The target is a Lar family restriction alleviation protein from Serratia: MATELRPCRVCRRNDELLIIKTAAYVTVFCDRCGSSLSNTGIKPATKEEAIAAWNKLTRDEPREDA

The starting binder is an antibody Fv: VH: QVQLQESGPGLVKPSETLSLTCTVSGGSILYPFYSWGWIRQPPGKGLEWIGSIDDGGGTNYNPSLKSRVTISVDTSKNQFSLKMNSMTAADTAVYYCARENNLIESVRRGYWTFFIEYWGQGTLVTVSS VL: QSALTQPPSVSGAPGQRVAISCTGSSANIGGGLVAHWYQQLPRTAPKLLIYGNDDRPSGVPDRFSGSQSGTSASLVITGLQPEDEADYFCQSYDNSLNAAVFGTGTKVTVL

The site centers on a target strand running from Leu17 to Lys21. A loop with acidic Asp15 and Glu16 precedes it, and a loop from Thr22 to Tyr25 follows. Antibody residues carry H: for the heavy chain or L: for the light chain and are numbered sequentially along each, while target residues have no prefix.

All structures and binding outcomes here come from computational prediction, not measurement. Each design is compared with its parent, the best design so far. The first parent is the starting antibody, which cannot be placed reliably on the target.

## Design 1: positions 102 and 105

H:Asn102Trp and H:Glu105Asp are made together in CDR-H3, and predicted affinity falls. One adds a bulky ring and the other shortens an acidic side chain. Neither this design nor its parent has a dependable pose, so contacts cannot explain the result.

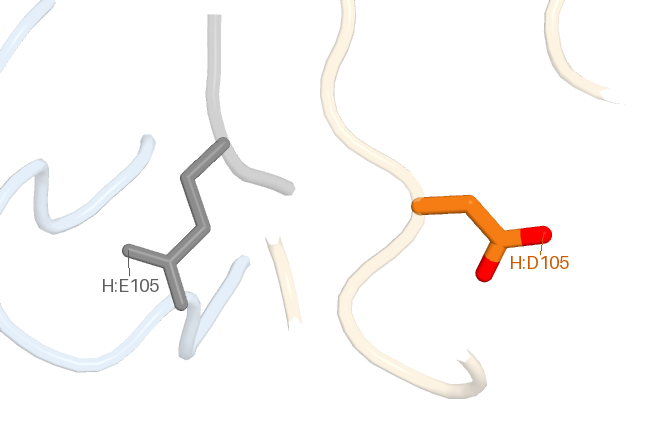
H:Glu105Asp, with the old binder laid onto the new pose, shows the old side chain in gray and the new in orange, while target residues, otherwise blue, are too distant to draw. Here and below, any dashes link polar atoms that lie close in one sampled model; the description keeps to bonds found in a majority of the models.

## Design 2: position 106

With H:Ser106Arg in CDR-H3, computed binding goes up. The antibody now takes a defined position, where the arginine forms salt bridges with the target's Glu16 and Asp31 and rests against Leu18. Its positive tip and long hydrocarbon stem appear to suit this mix of acidic and nonpolar surface. This design becomes the parent.

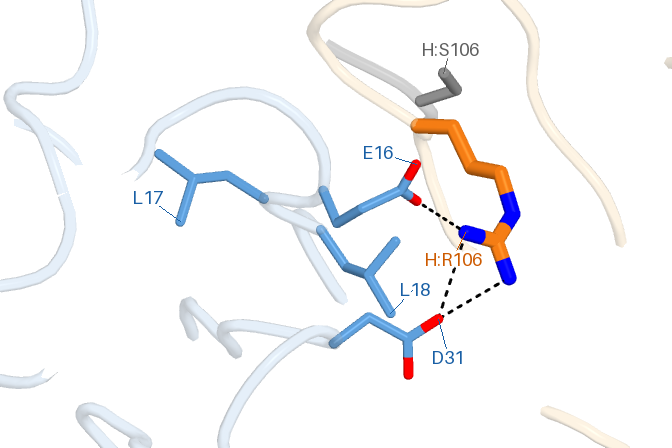
H:Ser106Arg is shown with target Glu16, Leu17, Leu18 and Asp31.

## Design 3: position 102

H:Asn102Arg, in the same loop, is disfavored by the calculation. Arginine keeps the asparagine's contact with Ile20 and adds Thr22, but H:Asp54 loses its packing against Thr22 and its hydrogen bonds to Thr22 and the Ala24 backbone. The larger residue may be crowding a more useful neighbor.

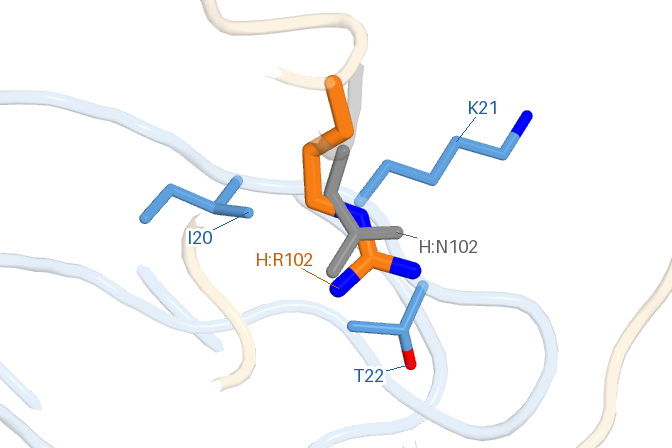
H:Asn102Arg is shown with target Ile20, Lys21 and Thr22.

## Design 4: positions 103 and 108

Combining H:Leu103Phe and H:Arg108Gly in CDR-H3 makes predicted affinity fall sharply. In the parent, the leucine lies against Lys21 and pairs with its backbone, while the arginine hydrogen bonds to Asn14 and contacts Asp15. Afterward, no reliable pose remains. A bulky ring or a flexible glycine could unsettle the loop, but their effects cannot be separated here.

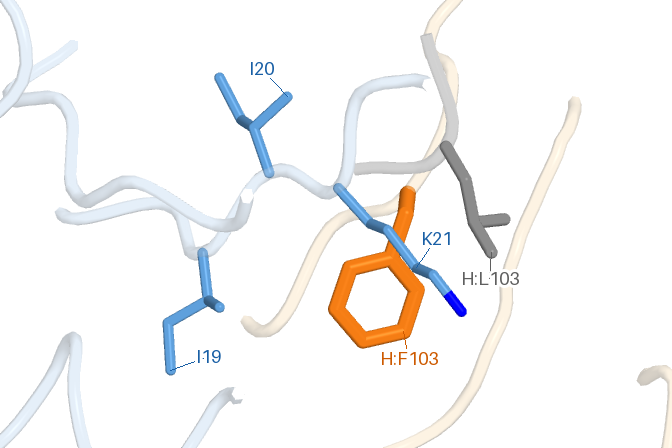
H:Leu103Phe is shown with target Ile19, Ile20 and Lys21.

## Design 5: position 59

H:Thr59Val in CDR-H2 leaves computed binding about the same. Both residues only graze Ala23, so exchanging a hydroxyl for a methyl probably matters little at this edge of the interface. The parent keeps threonine.

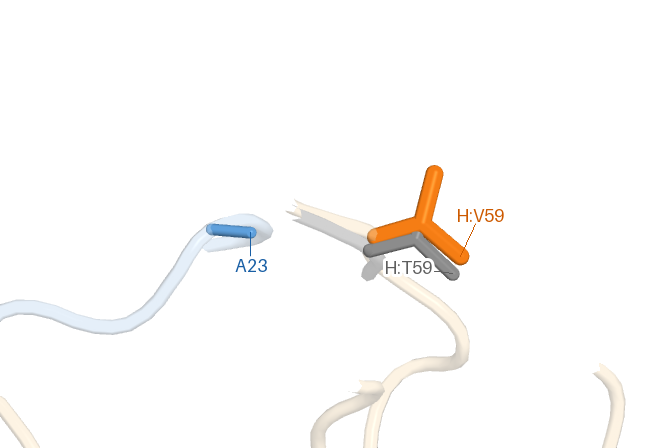
H:Thr59Val is shown with target Ala23.

## Design 6: position 108

Predicted affinity holds steady with H:Arg108Ser in CDR-H3. The hydrogen bond to Asn14 gives way to one with the Asp15 backbone, and packing against Asp15 persists. Either the new bond compensates or neither contributes much. The substitution is not kept.

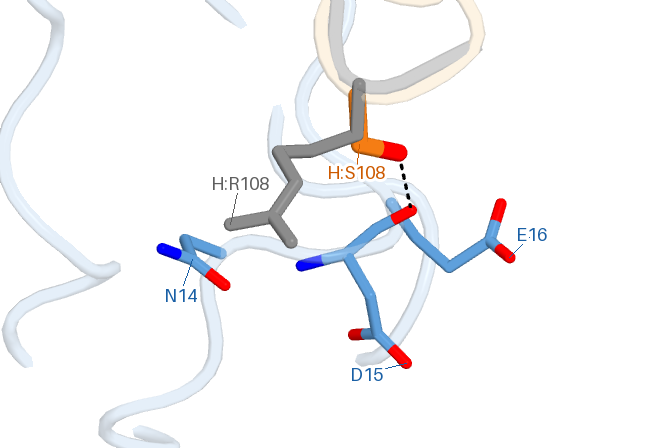
H:Arg108Ser is shown with target Asn14, Asp15 and Glu16.

## Design 7: position 106

After H:Arg106Leu, computed binding goes down. The salt bridges to Glu16 and Asp31 disappear, and leucine merely brushes Leu17 and Leu18. New packing between H:Glu105 and Ile19 does not make up the difference. Since arginine outperforms both serine and leucine, charge and reach seem to be what count here.

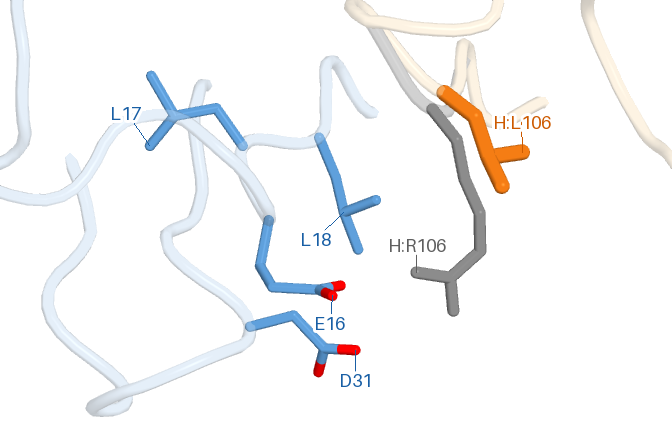
H:Arg106Leu is shown with target Glu16, Leu17, Leu18 and Asp31.

## Design 8: position 109

H:Arg109His in CDR-H3 is neither favored nor disfavored by the calculation. Histidine gives up a salt bridge to Glu16 and finds no lasting contact. Elsewhere, H:Asn102 gains contact with Thr22 and H:Phe33 loses Leu18. This bridge looks dispensable, perhaps because H:Arg106 already engages Glu16. The parent is unchanged.

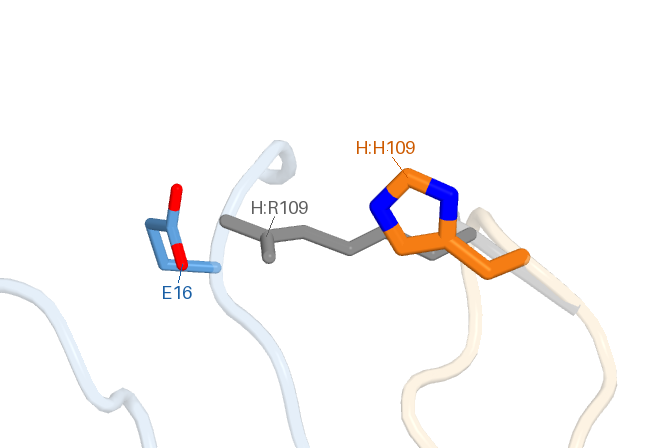
H:Arg109His is shown with target Glu16.

## Design 9: position 55

With H:Asp55Asn in CDR-H2, predicted affinity is essentially unchanged. The amide hydrogen bonds to Tyr25 as the carboxylate does, suggesting that this contact needs no negative charge. Aspartate stays.

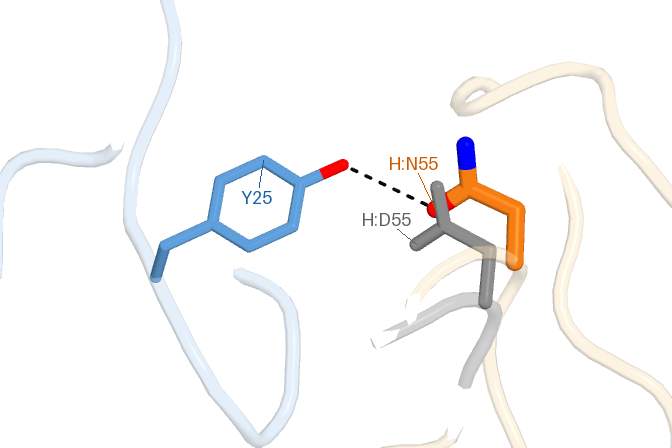
H:Asp55Asn is shown with target Tyr25.

## Design 10: position 109

Computed binding stays level with H:Arg109Lys. Lysine preserves the positive charge, yet holds neither the Glu16 salt bridge nor any other stable contact. As with histidine, the loss seems to cost little: a bridge seen in a model need not be an important one. The parent retains arginine.

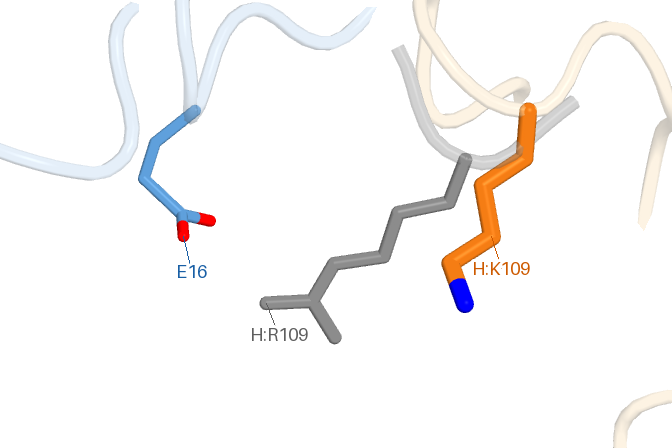
H:Arg109Lys is shown with target Glu16.

## Design 11: position 32

H:Pro32Ile alters CDR-H1, and predicted affinity rises. Proline only skims Ile20, Thr22, Tyr25 and Ser38, whereas isoleucine settles against Ile20 and Thr27. The branched, nonpolar side chain probably covers these strand residues better, even though H:Asn102 loses its own contact with Ile20. The substitution is carried forward.

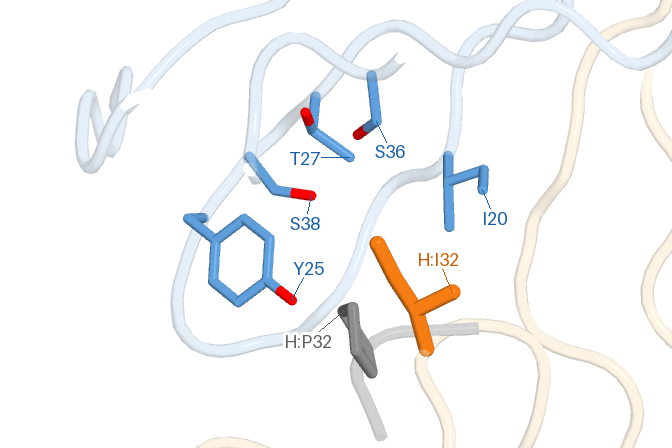
H:Pro32Ile is shown with target Ile20, Tyr25, Thr27, Ser36 and Ser38.

## Design 12: position 103

Computed binding goes down with H:Leu103Arg in CDR-H3. The backbone hydrogen bond and packing with Lys21 survive, and H:Trp112 now also touches that lysine. However, arginine brings its positive charge close to that of Lys21, making repulsion a likely cause.

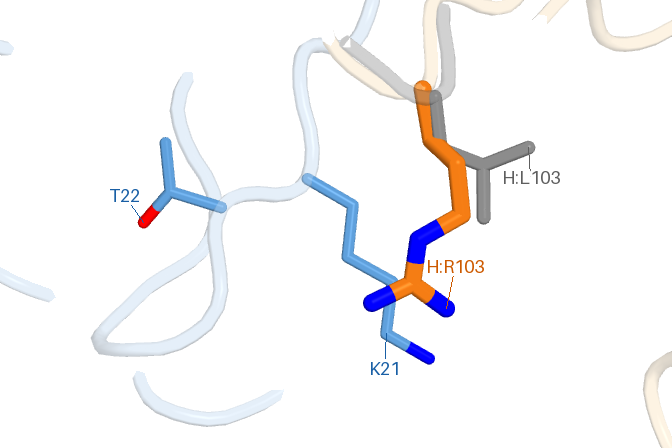
H:Leu103Arg is shown with target Lys21 and Thr22.

## Design 13: position 56

H:Gly56Ile in CDR-H2 is favored by the calculation. Glycine has no persistent contact, while isoleucine reaches Ala24, Tyr25 and Lys43. Packing also appears between H:Ile32 and Phe29, H:Asp55 and Tyr25, and H:Asn102 and Thr22. The added side chain plausibly fills vacant space and helps seat its neighbors. This is the new parent.

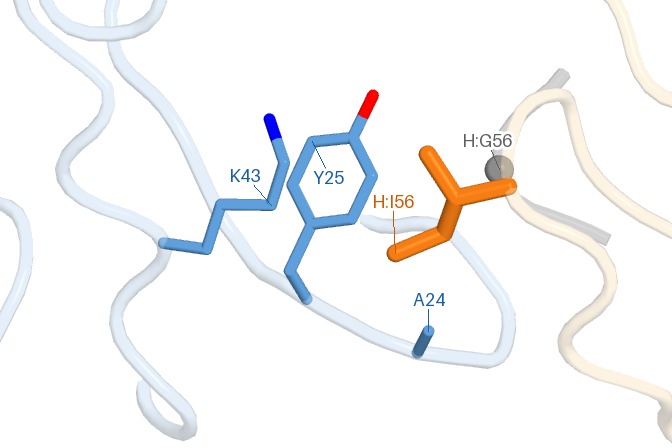
H:Gly56Ile is shown with target Ala24, Tyr25 and Lys43.

## Design 14: position 108

H:Arg108Ala makes no appreciable difference to predicted affinity. Alanine still lies against Asp15 but drops the Asn14 hydrogen bond without replacing it. Together with the serine result, this suggests that neither the bond nor the charge is needed. The parent stays as it is.

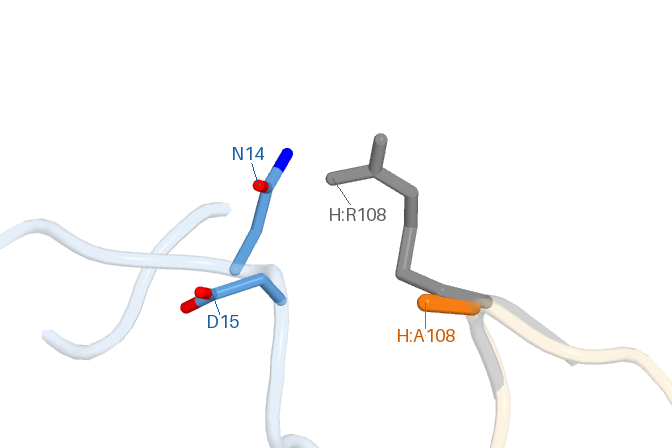
H:Arg108Ala is shown with target Asn14 and Asp15.

## Design 15: position 103

With H:Leu103Asp, predicted affinity falls. Aspartate keeps the backbone hydrogen bond to Lys21 but loses the packing, and despite its opposite charge forms no salt bridge. H:Ser35 replaces H:Asp54 in bonding to the Ala23 backbone, while H:Asp54 comes to rest on Ala23 and Tyr25. H:Ile56 also loses Ala24, and H:Val107 loses Leu18. With both charges disfavored, position 103 seems to prefer a nonpolar partner for the lysine's stem.

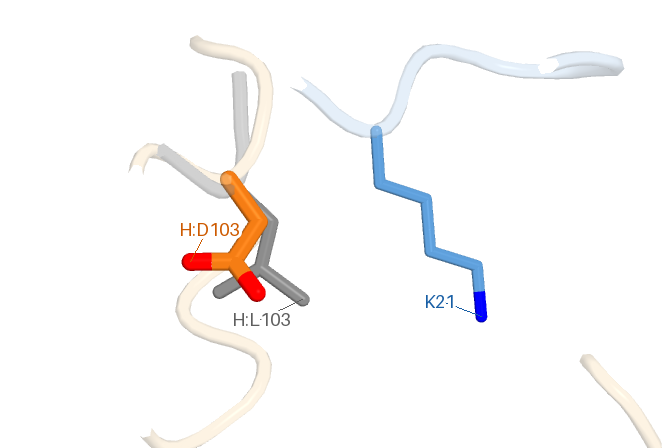
H:Leu103Asp is shown with target Lys21.

## Design 16: positions 31 and 108

H:Tyr31Ser in CDR-H1 is paired with H:Arg108Ala in CDR-H3, and computed binding goes up. Neither residue at position 31 touches the target consistently, and alanine again keeps Asp15 while losing Asn14. H:Ile32 also loses Phe29, and both H:Phe33 and H:Val107 lose Leu18, so the contacts do not explain the gain. Because H:Arg108Ala alone is neutral on the same parent, the benefit probably comes from H:Tyr31Ser or from the combination. Both enter the parent.

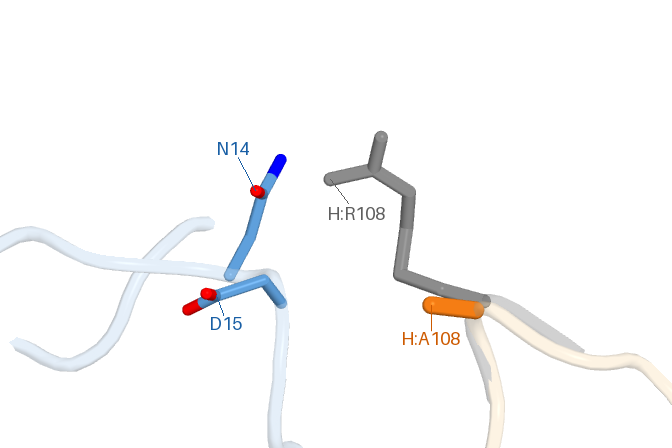
H:Arg108Ala is shown with target Asn14 and Asp15.

## Design 17: positions 33 and 59

The calculation disfavors H:Phe33Leu in CDR-H1 combined with H:Thr59Asn in CDR-H2. Phenylalanine presses against Ile20 and Phe29, whereas leucine scarcely reaches Ile20. Nearby, H:Ile32 regains Phe29 and H:Asn102 regains Ile20. Position 59 remains in marginal contact with Ala23, so the missing ring is the likelier cause, although neither substitution is tested alone.

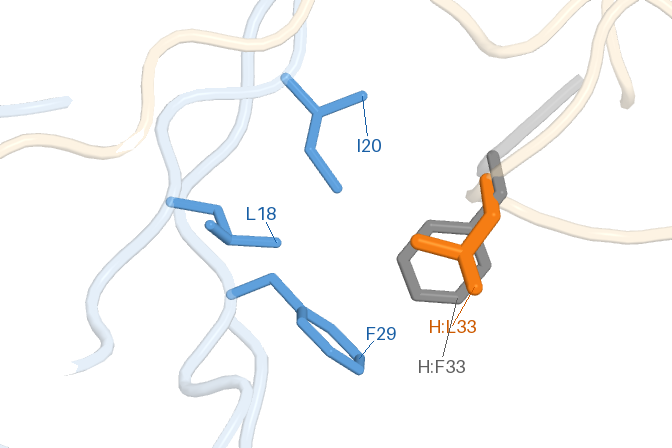
H:Phe33Leu is shown with target Leu18, Ile20 and Phe29.

## What the target wants

Design 16 is the best overall, with predicted affinity far above the start and a confidently modelled interface. It carries H:Tyr31Ser, H:Pro32Ile, H:Gly56Ile, H:Ser106Arg and H:Arg108Ala.

Its sequence is: VH: QVQLQESGPGLVKPSETLSLTCTVSGGSILSIFYSWGWIRQPPGKGLEWIGSIDDIGGTNYNPSLKSRVTISVDTSKNQFSLKMNSMTAADTAVYYCARENNLIERVARGYWTFFIEYWGQGTLVTVSS VL: QSALTQPPSVSGAPGQRVAISCTGSSANIGGGLVAHWYQQLPRTAPKLLIYGNDDRPSGVPDRFSGSQSGTSASLVITGLQPEDEADYFCQSYDNSLNAAVFGTGTKVTVL

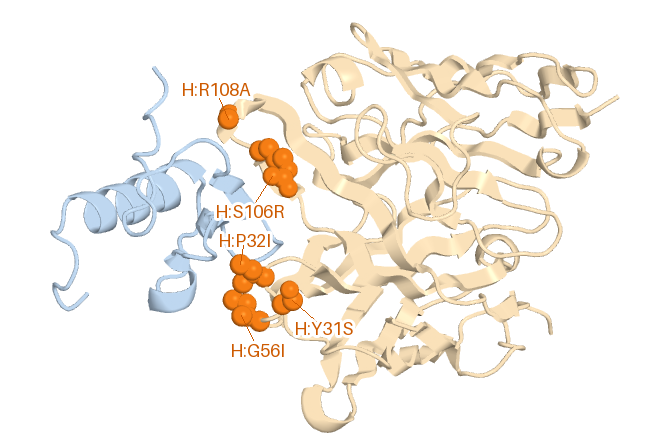
The whole complex shows the target in pale blue and the binder in pale orange, with side chains that differ from the start as orange spheres.

The predictions favor a heavy-chain interface in which CDR-H3 runs along the target strand, the backbones of H:Leu103, H:Glu105 and H:Val107 pairing with Lys21, Ile19 and Leu17, respectively. They favor arginine at H:106, reaching Glu16 and Asp31, and leucine at H:103, against Lys21. In the model, H:Ile104 also covers Leu18 and Ile20, and H:Glu105 forms a salt bridge with Lys47.

Around this core, computed binding benefits from nonpolar side chains: isoleucine at H:32 against Ile20, isoleucine at H:56 against Ala24 and Tyr25, and probably an aromatic ring at H:33 against Ile20 and Phe29. The hydrogen bonds from H:Asp54 to Thr22 and the Ala23 and Ala24 backbone appear worth preserving. H:55, H:59, H:108 and H:109 tolerate the single substitutions tried.

The predictions argue against a charge at H:103, a shorter, uncharged residue at H:106, bulky residues at H:102, and the pairing of phenylalanine at H:103 with glycine at H:108.